# Side-chain preferences of a minibinder against a MarR family regulator

The target is a MarR family transcriptional regulator. Its binding site combines a helical face, where hydrophobic and acidic side chains mix, with neighbouring loops.

Target sequence: MALSNDERDLLKLVAQAGRPVWMSDYFPVLNPAEPGMDENHPGHEAWTERQMDWYGVSISLRKRGLVRVVVPADGSRGDLVEPTDEGRVALAVADA

Starting minibinder, 86 residues: MLTEEEKVREVMREVRDEFNNDPKFKDPAYAKARVDEIMDEYGLNDLSRYRVYNFLMMLFDLRAPFPNPKITEKQLQKLVRLDLEL

Co-folded model of the target and the binder:
């Protein structure tokens, strides 16, 4: 089971937390915005596209069974997740 | 009669439109209540509601560094594809 570079990076952060986490809490680190950026900034469209890509990575990790949902999204917060055994194995293989 | 998938797509579009155009949608409590109303109007099942909740959280995360983000039709279609492809 091969991980993309983004899947490995996000899954590693989830696994390193030692507790269930919201994956979107890592997006500011993975995709930082420039200070003062707004919708008119030349980097705004690229930032938005990358942010949506990170959402796609988070969905992929869940649908592939590499994380499991401990508390599902309820309209106020997103999914609270933790790694599965399959996720830990996939990460160990990617690091080898 | 709309399929469940067509209902989810219509709901996501309505939510995106309100996110873009209704200043009250910046209040998370208002937005959740309004999204619940829209989903009730379409009669979404529990799995579909869960998908819409995740979509709403994505929209709020797009807002966090920006005062007035707008989600274009192209960006909406990308988010819909991400939900469907996975």
């Amino acid at each position: 089971m091969a991980l993309s570079n983004d899947e490995r990076d996000l899954l590693k952060l989830v696994a390193q937390a030692g507790r269930p986490v919201w994956m979107s809490d890592y997006f500011p680190v993975l995709n930082p915005a420039e200070p003062g950026m707004d919708e008119n900034h030349p980097g705004h469209e690229a930032w938005t596209e990358r942010q949506m890509d990170w959402y796609g990575v988070s969905i992929s990790l869940r649908k592939r069974g590499l994380v499991r949902v401990v508390v599902p999204a309820d309209g106020s917060r997103g999914d609270l997740v933790e790694p599965t055994d399959e996720g830990r194995v996939a990460l160990a293989v990617a690091d080898a | 009669m709309l399929t469940e998938e067509e209902k989810v797509r219509e709901v996501m579009r309505e939510v995106r439109d309100e996110f873009n155009n209704d200043p009250k949608f910046k209040d998370p409590a208002y937005a959740k209540a309004r999204v619940d109303e829209i989903m009730d109007e379409y009669g979404l099942n529990d799995l579909s509601r869960y998908r819409v909740y995740n979509f709403l959280m994505m929209l709020f995360d797009l807002r966090a560094p920006f005062p007035n983000p707008k989600i274009t039709e192209k960006q909406l279609q990308k988010l819909v594809r991400l939900d469907l492809e996975l």

Binder helix 3 lies against the target loop from Pro72 to Asp79 and reaches target Tyr55. The following binder loop covers target Trp47, and helix 4 crosses target Met52. All structures and outcomes here come from model predictions, not experiments. Each step mutates the binder and is compared with the baseline, the best design so far.

## 1. Glu85 to Gln

Predicted binding is essentially unchanged by Glu85 to Gln. This helix 4 glutamate has no lasting contact, and glutamine only grazes target Ile59 and Lys63. The baseline stays.

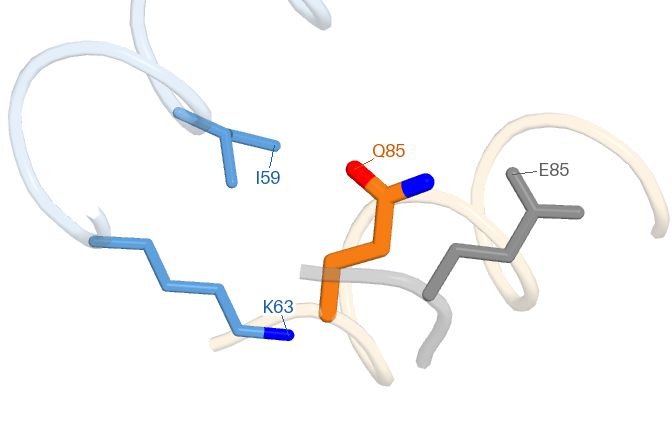
Glu85 to Gln, with the old side chain gray, the new one orange, and target Ile59 and Lys63 blue. In every panel, a dashed line is a polar contact in that particular model; the description keeps to bonds found in a majority of the models.

## 2. Met57 to Gln and Lys78 to Ala

Together, Met57 to Gln and Lys78 to Ala have a roughly neutral predicted effect and are not kept. On helix 3, glutamine trades packing against target Gly75 and Ser76 for hydrogen bonds to Tyr55 and the Gly78 backbone. On helix 4, alanine gives up salt bridges to target Glu49 and Asp53. The mutations could be individually neutral or could cancel.

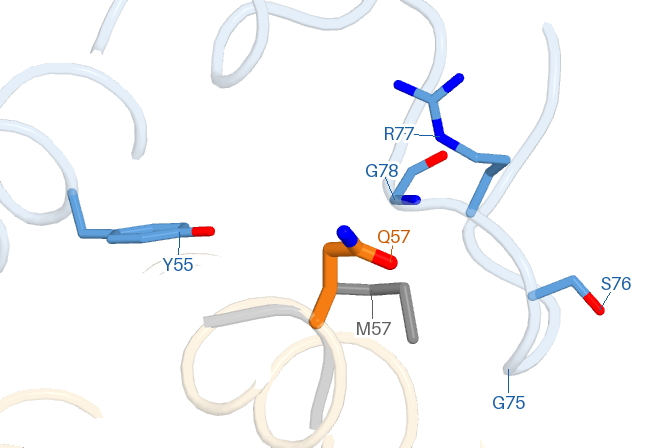
Met57 to Gln beside target Tyr55 and Gly75 through Gly78.

## 3. Pro65 to Met

Pro65 to Met leaves predicted binding about the same. Both loop residues rest against target Trp47, while the second contact shifts from target Ala33 to Pro28, apparently an even exchange. Proline stays.

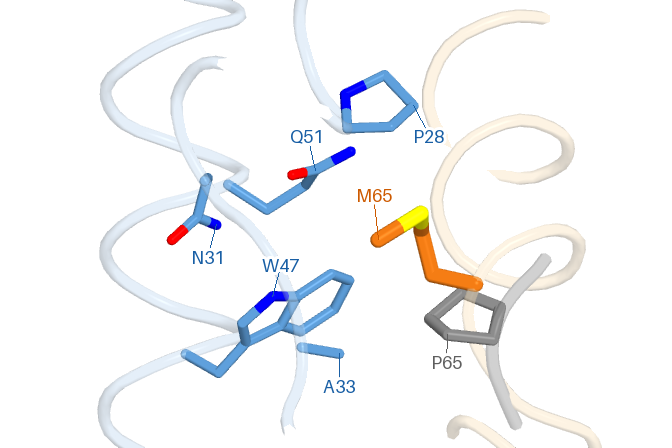
Pro65 to Met near target Pro28, Ala33 and Trp47.

## 4. Tyr53 to Arg

With Tyr53 to Arg, the design is predicted to bind worse. Either helix 3 side chain lies along target Ala73, Asp74 and Gly75, although binder Tyr50 now loses target Ala73. A flat ring may cover this loop better than a flexible, charged chain.

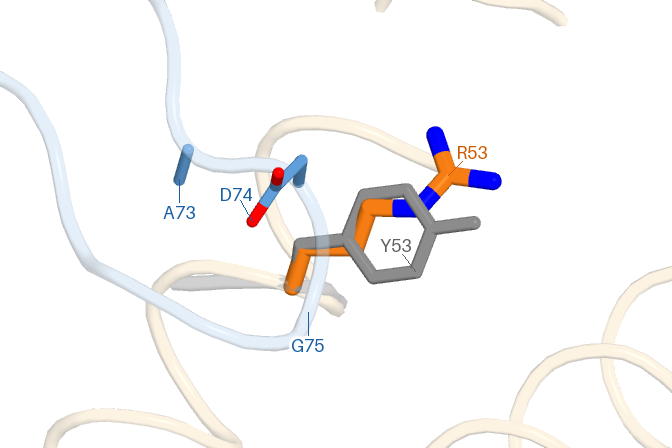
Tyr53 to Arg beside target Ala73, Asp74 and Gly75.

## 5. Met57 to Tyr

The predicted effect of Met57 to Tyr is negative. Tyrosine gains a hydrogen bond to target Ser24 and retains Ser76 through Gly78, but loses Gly75. Glutamine also lacks that contact in step 2, so the ring's rigid bulk is the likelier problem.

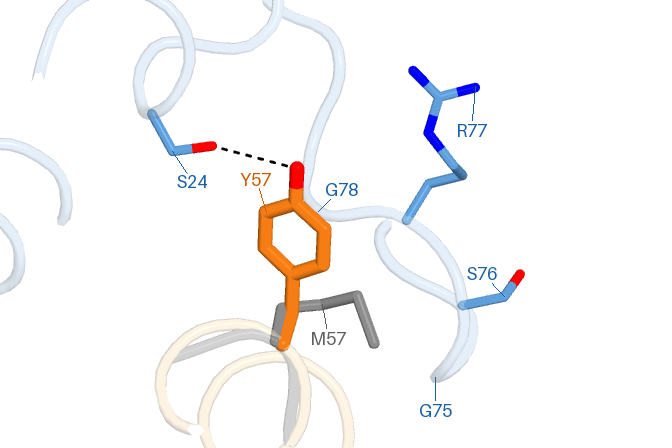
Met57 to Tyr with target Ser24 and Gly75 through Gly78.

## 6. Met58 to Val

Met58 to Val, on helix 3, makes little difference to predicted binding and is not adopted. Valine still meets target Tyr55, suggesting that a smaller hydrophobic group suffices.

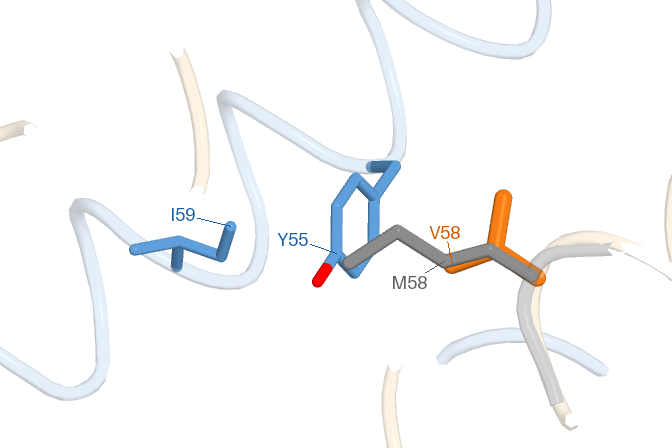
Met58 to Val near target Tyr55 and Ile59.

## 7. Tyr53 to Gln and Met57 to Tyr

Combining Tyr53 to Gln with Met57 to Tyr greatly reduces predicted binding. Glutamine only skims target Ala73 through Gly75, where the ring sat, and binder Tyr57 again lacks the Gly75 contact. The drop exceeds that of step 5, suggesting an added cost from removing the ring at position 53.

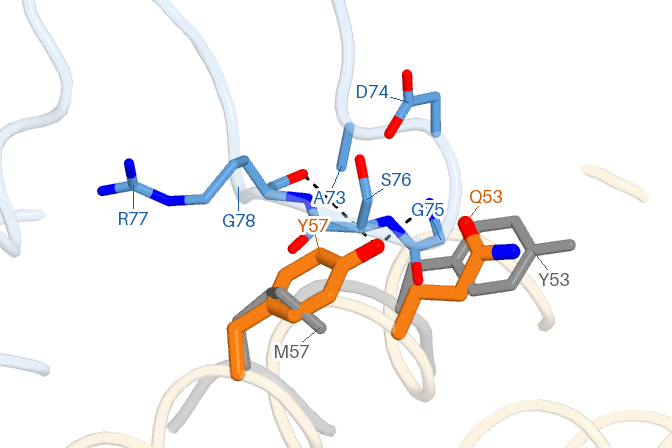
Tyr53 to Gln and Met57 to Tyr along target Ala73 through Gly78.

## 8. Lys78 to Ala

Alone, Lys78 to Ala leaves predicted binding effectively unchanged. The salt bridges to target Glu49 and Asp53 disappear, along with most contact with Met52. Such surface pairs may barely repay the cost of shedding water. Lysine remains in the baseline.

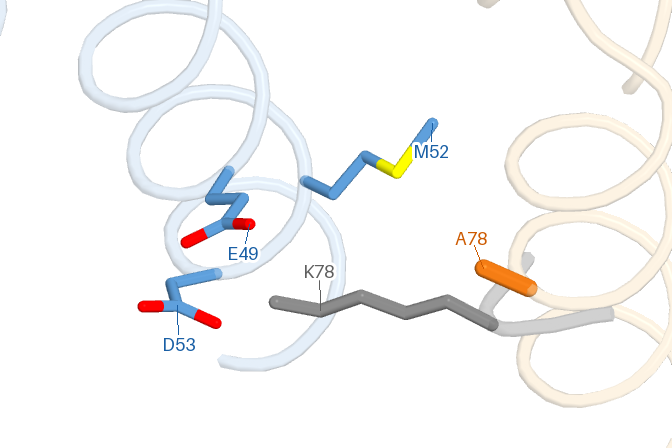
Lys78 to Ala opposite target Glu49, Met52 and Asp53.

## 9. Met57 to Glu and Gln75 to Ile

Predicted binding is improved by Met57 to Glu with Gln75 to Ile, and both enter the baseline. Where methionine offered only packing, glutamate forms a salt bridge with target Arg77 and hydrogen bonds to Ser24 and the Gly78 backbone. On helix 4, isoleucine keeps glutamine's contact with target Met52 and adds Thr48. Charge pairing and nonpolar coverage could each help, but this step cannot separate them.

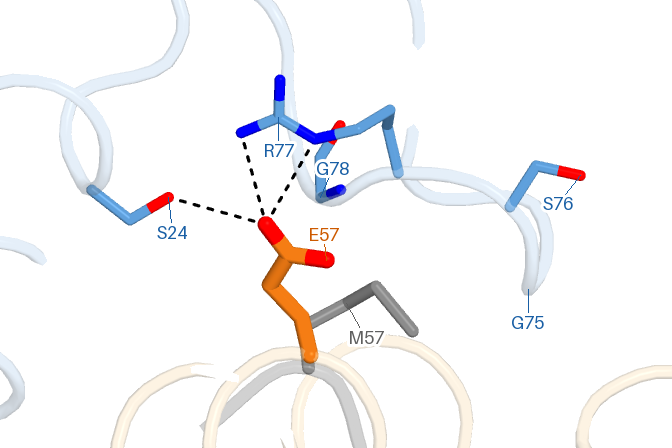
Met57 to Glu with target Ser24, Arg77 and Gly78.

## 10. Lys32 to Asn

Lys32 to Asn, on helix 2, has a strongly negative predicted effect. Both residues touch target Gly75, so the contacts do not explain the drop. Lysine's reach or its positive charge near target Asp74 may matter.

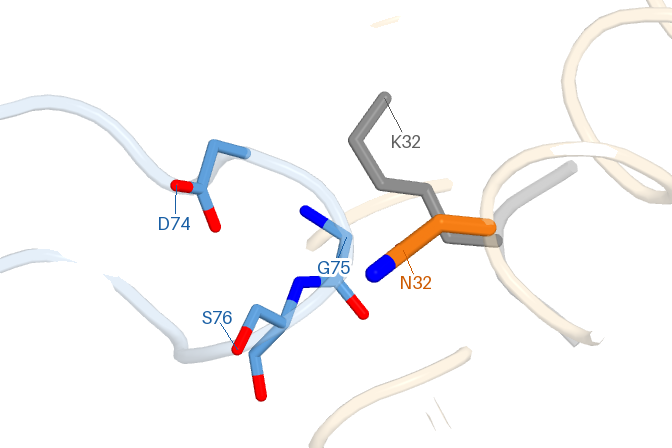
Lys32 to Asn near target Asp74, Gly75 and Ser76.

## 11. Ile75 to Trp

The Ile75 to Trp variant is predicted to bind better and becomes the baseline. Tryptophan retains target Thr48 and Met52, extends to His44 and Glu45, and hydrogen bonds to Glu49. Its broad ring and NH donor seem well suited to this partly nonpolar, partly acidic face. Binder Lys74 also gains a salt bridge to target Glu49.

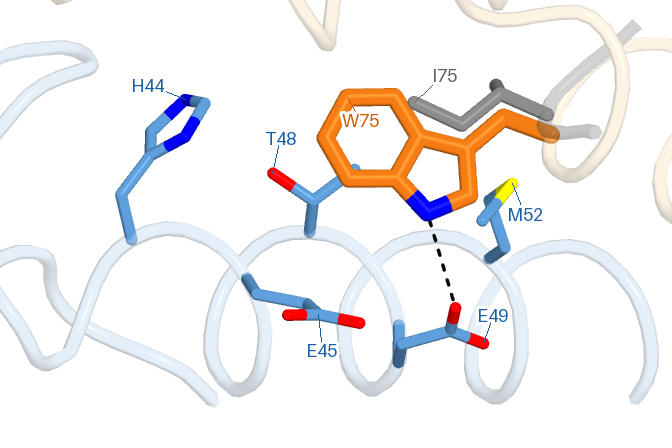
Ile75 to Trp against target His44, Glu45, Thr48, Glu49 and Met52.

## 12. Asp61 to Val

Asp61 to Val has a positive predicted effect and is carried forward. Both helix 3 residues merely brush target Ser24, Phe27, Trp47 and Gln51, so direct contacts offer no explanation. Removing a charge near aromatic rings, one turn from binder Glu57, may help. Elsewhere, binder Lys32 gains a hydrogen bond to the backbone of target Asp74.

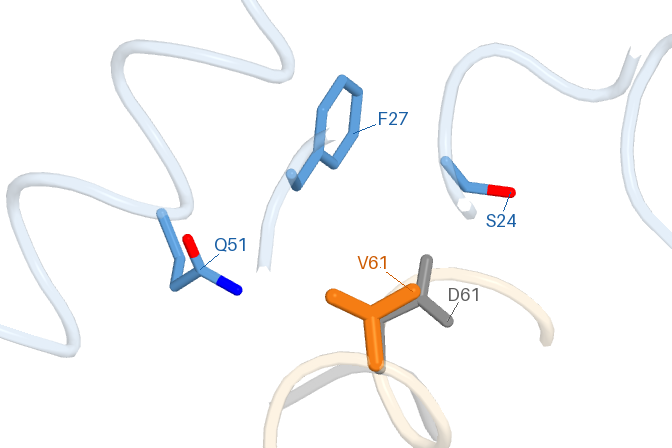
Asp61 to Val near target Ser24, Phe27 and Gln51.

## 13. Asn68 to Tyr

Predicted binding is reduced by Asn68 to Tyr. The loop asparagine grazes target Glu39, whereas tyrosine finds no stable partner. Binder Lys32, Tyr50 and Asp83 each lose a hydrogen bond to the target, hinting at an indirect shift in fit.

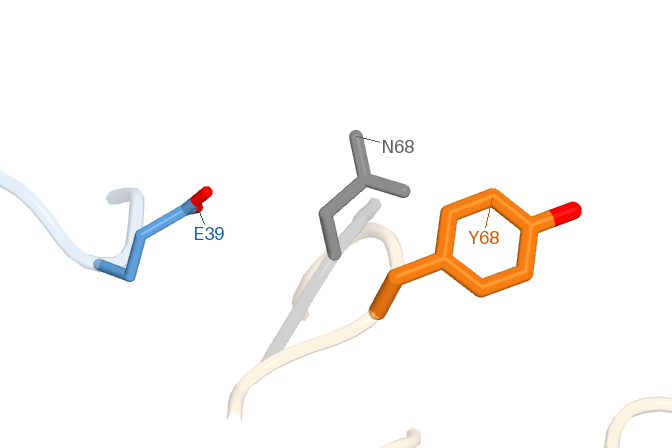
Asn68 to Tyr near target Glu39.

## 14. Pro65 to Ile

Changing Pro65 to Ile gives a design predicted to bind worse. Contacts with target Ala33 and Trp47 persist, but binder Asp83 loses target Tyr55 and binder Glu85 loses target Lys63. Since methionine is tolerated on the earlier baseline, isoleucine's branching close to the backbone may be what unsettles the loop.

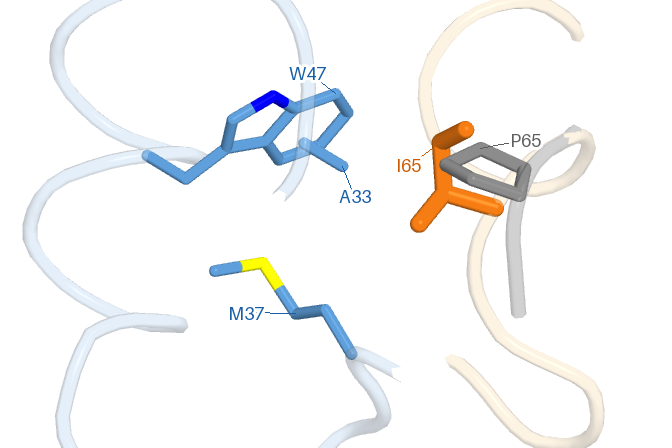
Pro65 to Ile beside target Ala33, Met37 and Trp47.

## 15. Leu56 to Val

The predicted effect of Leu56 to Val is about neutral. The shorter helix 3 side chain no longer reaches target Gly75, so that contact appears dispensable. Leucine stays.

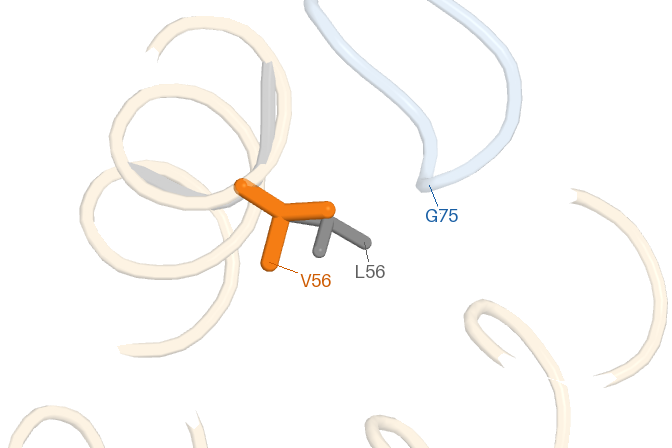
Leu56 to Val near target Gly75.

## 16. Asn54 to Phe

Asn54 to Phe sharply reduces predicted binding. Asparagine lightly touches target Tyr55, Ala73 and Asp79, while phenylalanine settles against Tyr55. Along helix 3, binder Glu57, Met58 and Leu62 lose packing with target Ser24, Phe27 and Thr48, respectively. The ring may wedge the surfaces apart.

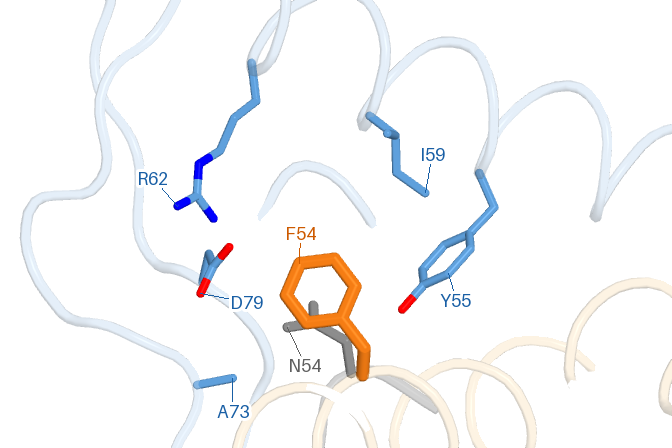
Asn54 to Phe among target Tyr55, Ala73 and Asp79.

## 17. Glu85 to Arg

With Glu85 to Arg, predicted binding is largely unchanged. In this baseline glutamate forms a salt bridge with target Lys63. Arginine substitutes a backbone hydrogen bond to that residue and contact with target Ile59. Charge seems unimportant here, and glutamate stays.

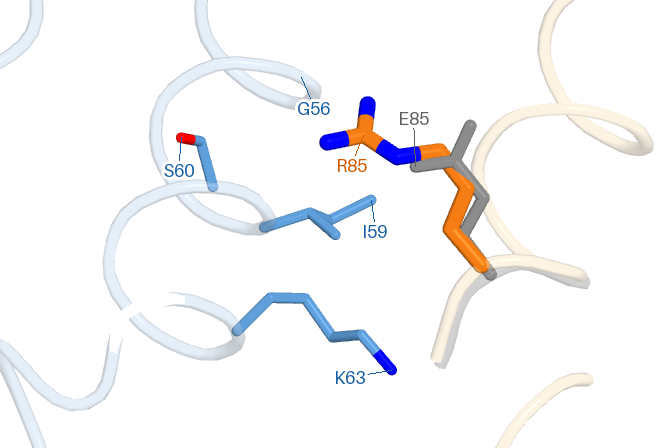
Glu85 to Arg beside target Ile59 and Lys63.

## 18. Met58 to Trp

The Met58 to Trp variant is predicted to bind much worse. Methionine now spans target Phe27 and Tyr55, but tryptophan keeps only Tyr55, and binder Lys32 and Tyr50 each lose a hydrogen bond. Given the earlier tolerance of valine, this suggests a size limit.

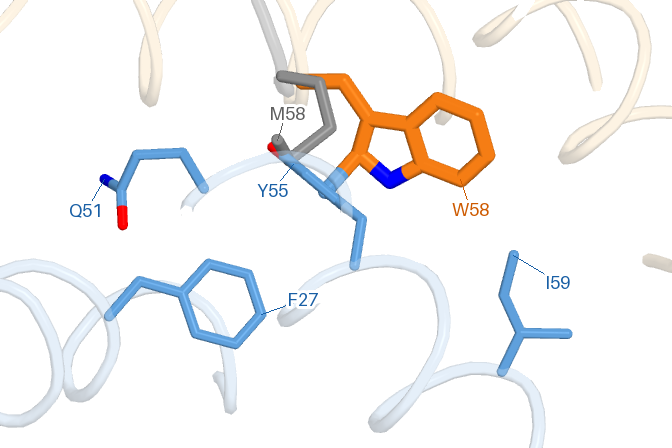
Met58 to Trp among target Phe27, Gln51, Tyr55 and Ile59.

## 19. Tyr50 to Gln

For Tyr50 to Gln, on helix 3, the predicted effect is negative. Glutamine preserves contact with target Pro72 and a hydrogen bond to Asp79, but loses the bond to Arg62 and packing against Arg62, Ala73 and Asp79. A polar tip alone apparently cannot replace the ring.

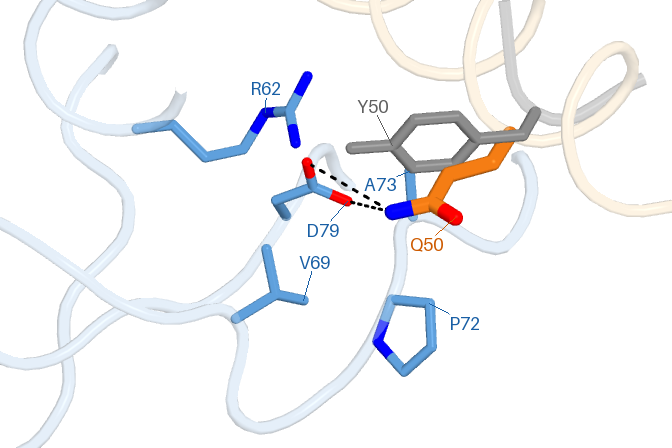
Tyr50 to Gln with target Arg62, Pro72, Ala73 and Asp79.

## The best design

The step 12 design ranks highest and is predicted to bind far better than the start. It carries Met57 to Glu, Asp61 to Val and Gln75 to Trp.

Final sequence: MLTEEEKVREVMREVRDEFNNDPKFKDPAYAKARVDEIMDEYGLNDLSRYRVYNFLEMLFVLRAPFPNPKITEKWLQKLVRLDLEL

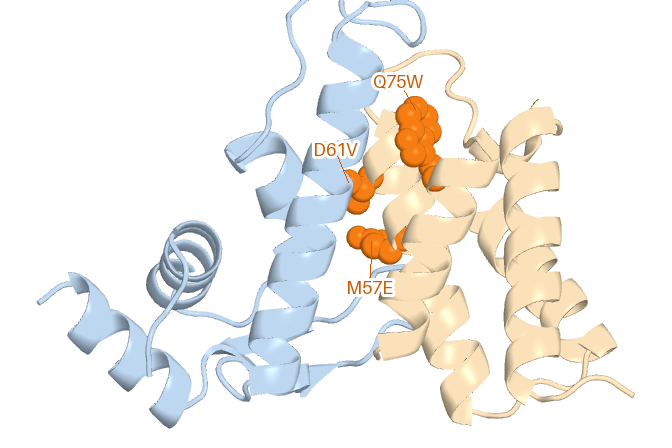
The final complex, with the target pale blue, the binder pale orange and side chains that differ from the start as orange spheres.

## What this target wants

Against the target loop from Pro72 to Asp79, the predictions favor binder tyrosines at 50 and 53 and lysine at 32. Glutamate at 57 complements target Arg77 and Ser24, although its benefit is seen only in a paired mutation. Toward the target's helices, they favor tryptophan at binder position 75, valine over aspartate at 61, and a modest hydrophobic residue at 58. Binder Phe66, Leu79 and Leu82 also supply packing but are untested.

Binder positions 56, 78 and 85 tolerate the mutations tried. The predictions disfavor aromatic bulk at 54, 57 and 58, isoleucine at 65 and tyrosine at 68. A large ring appears useful where it can lie across the target's helical face, and costly where it may crowd the middle of binder helix 3.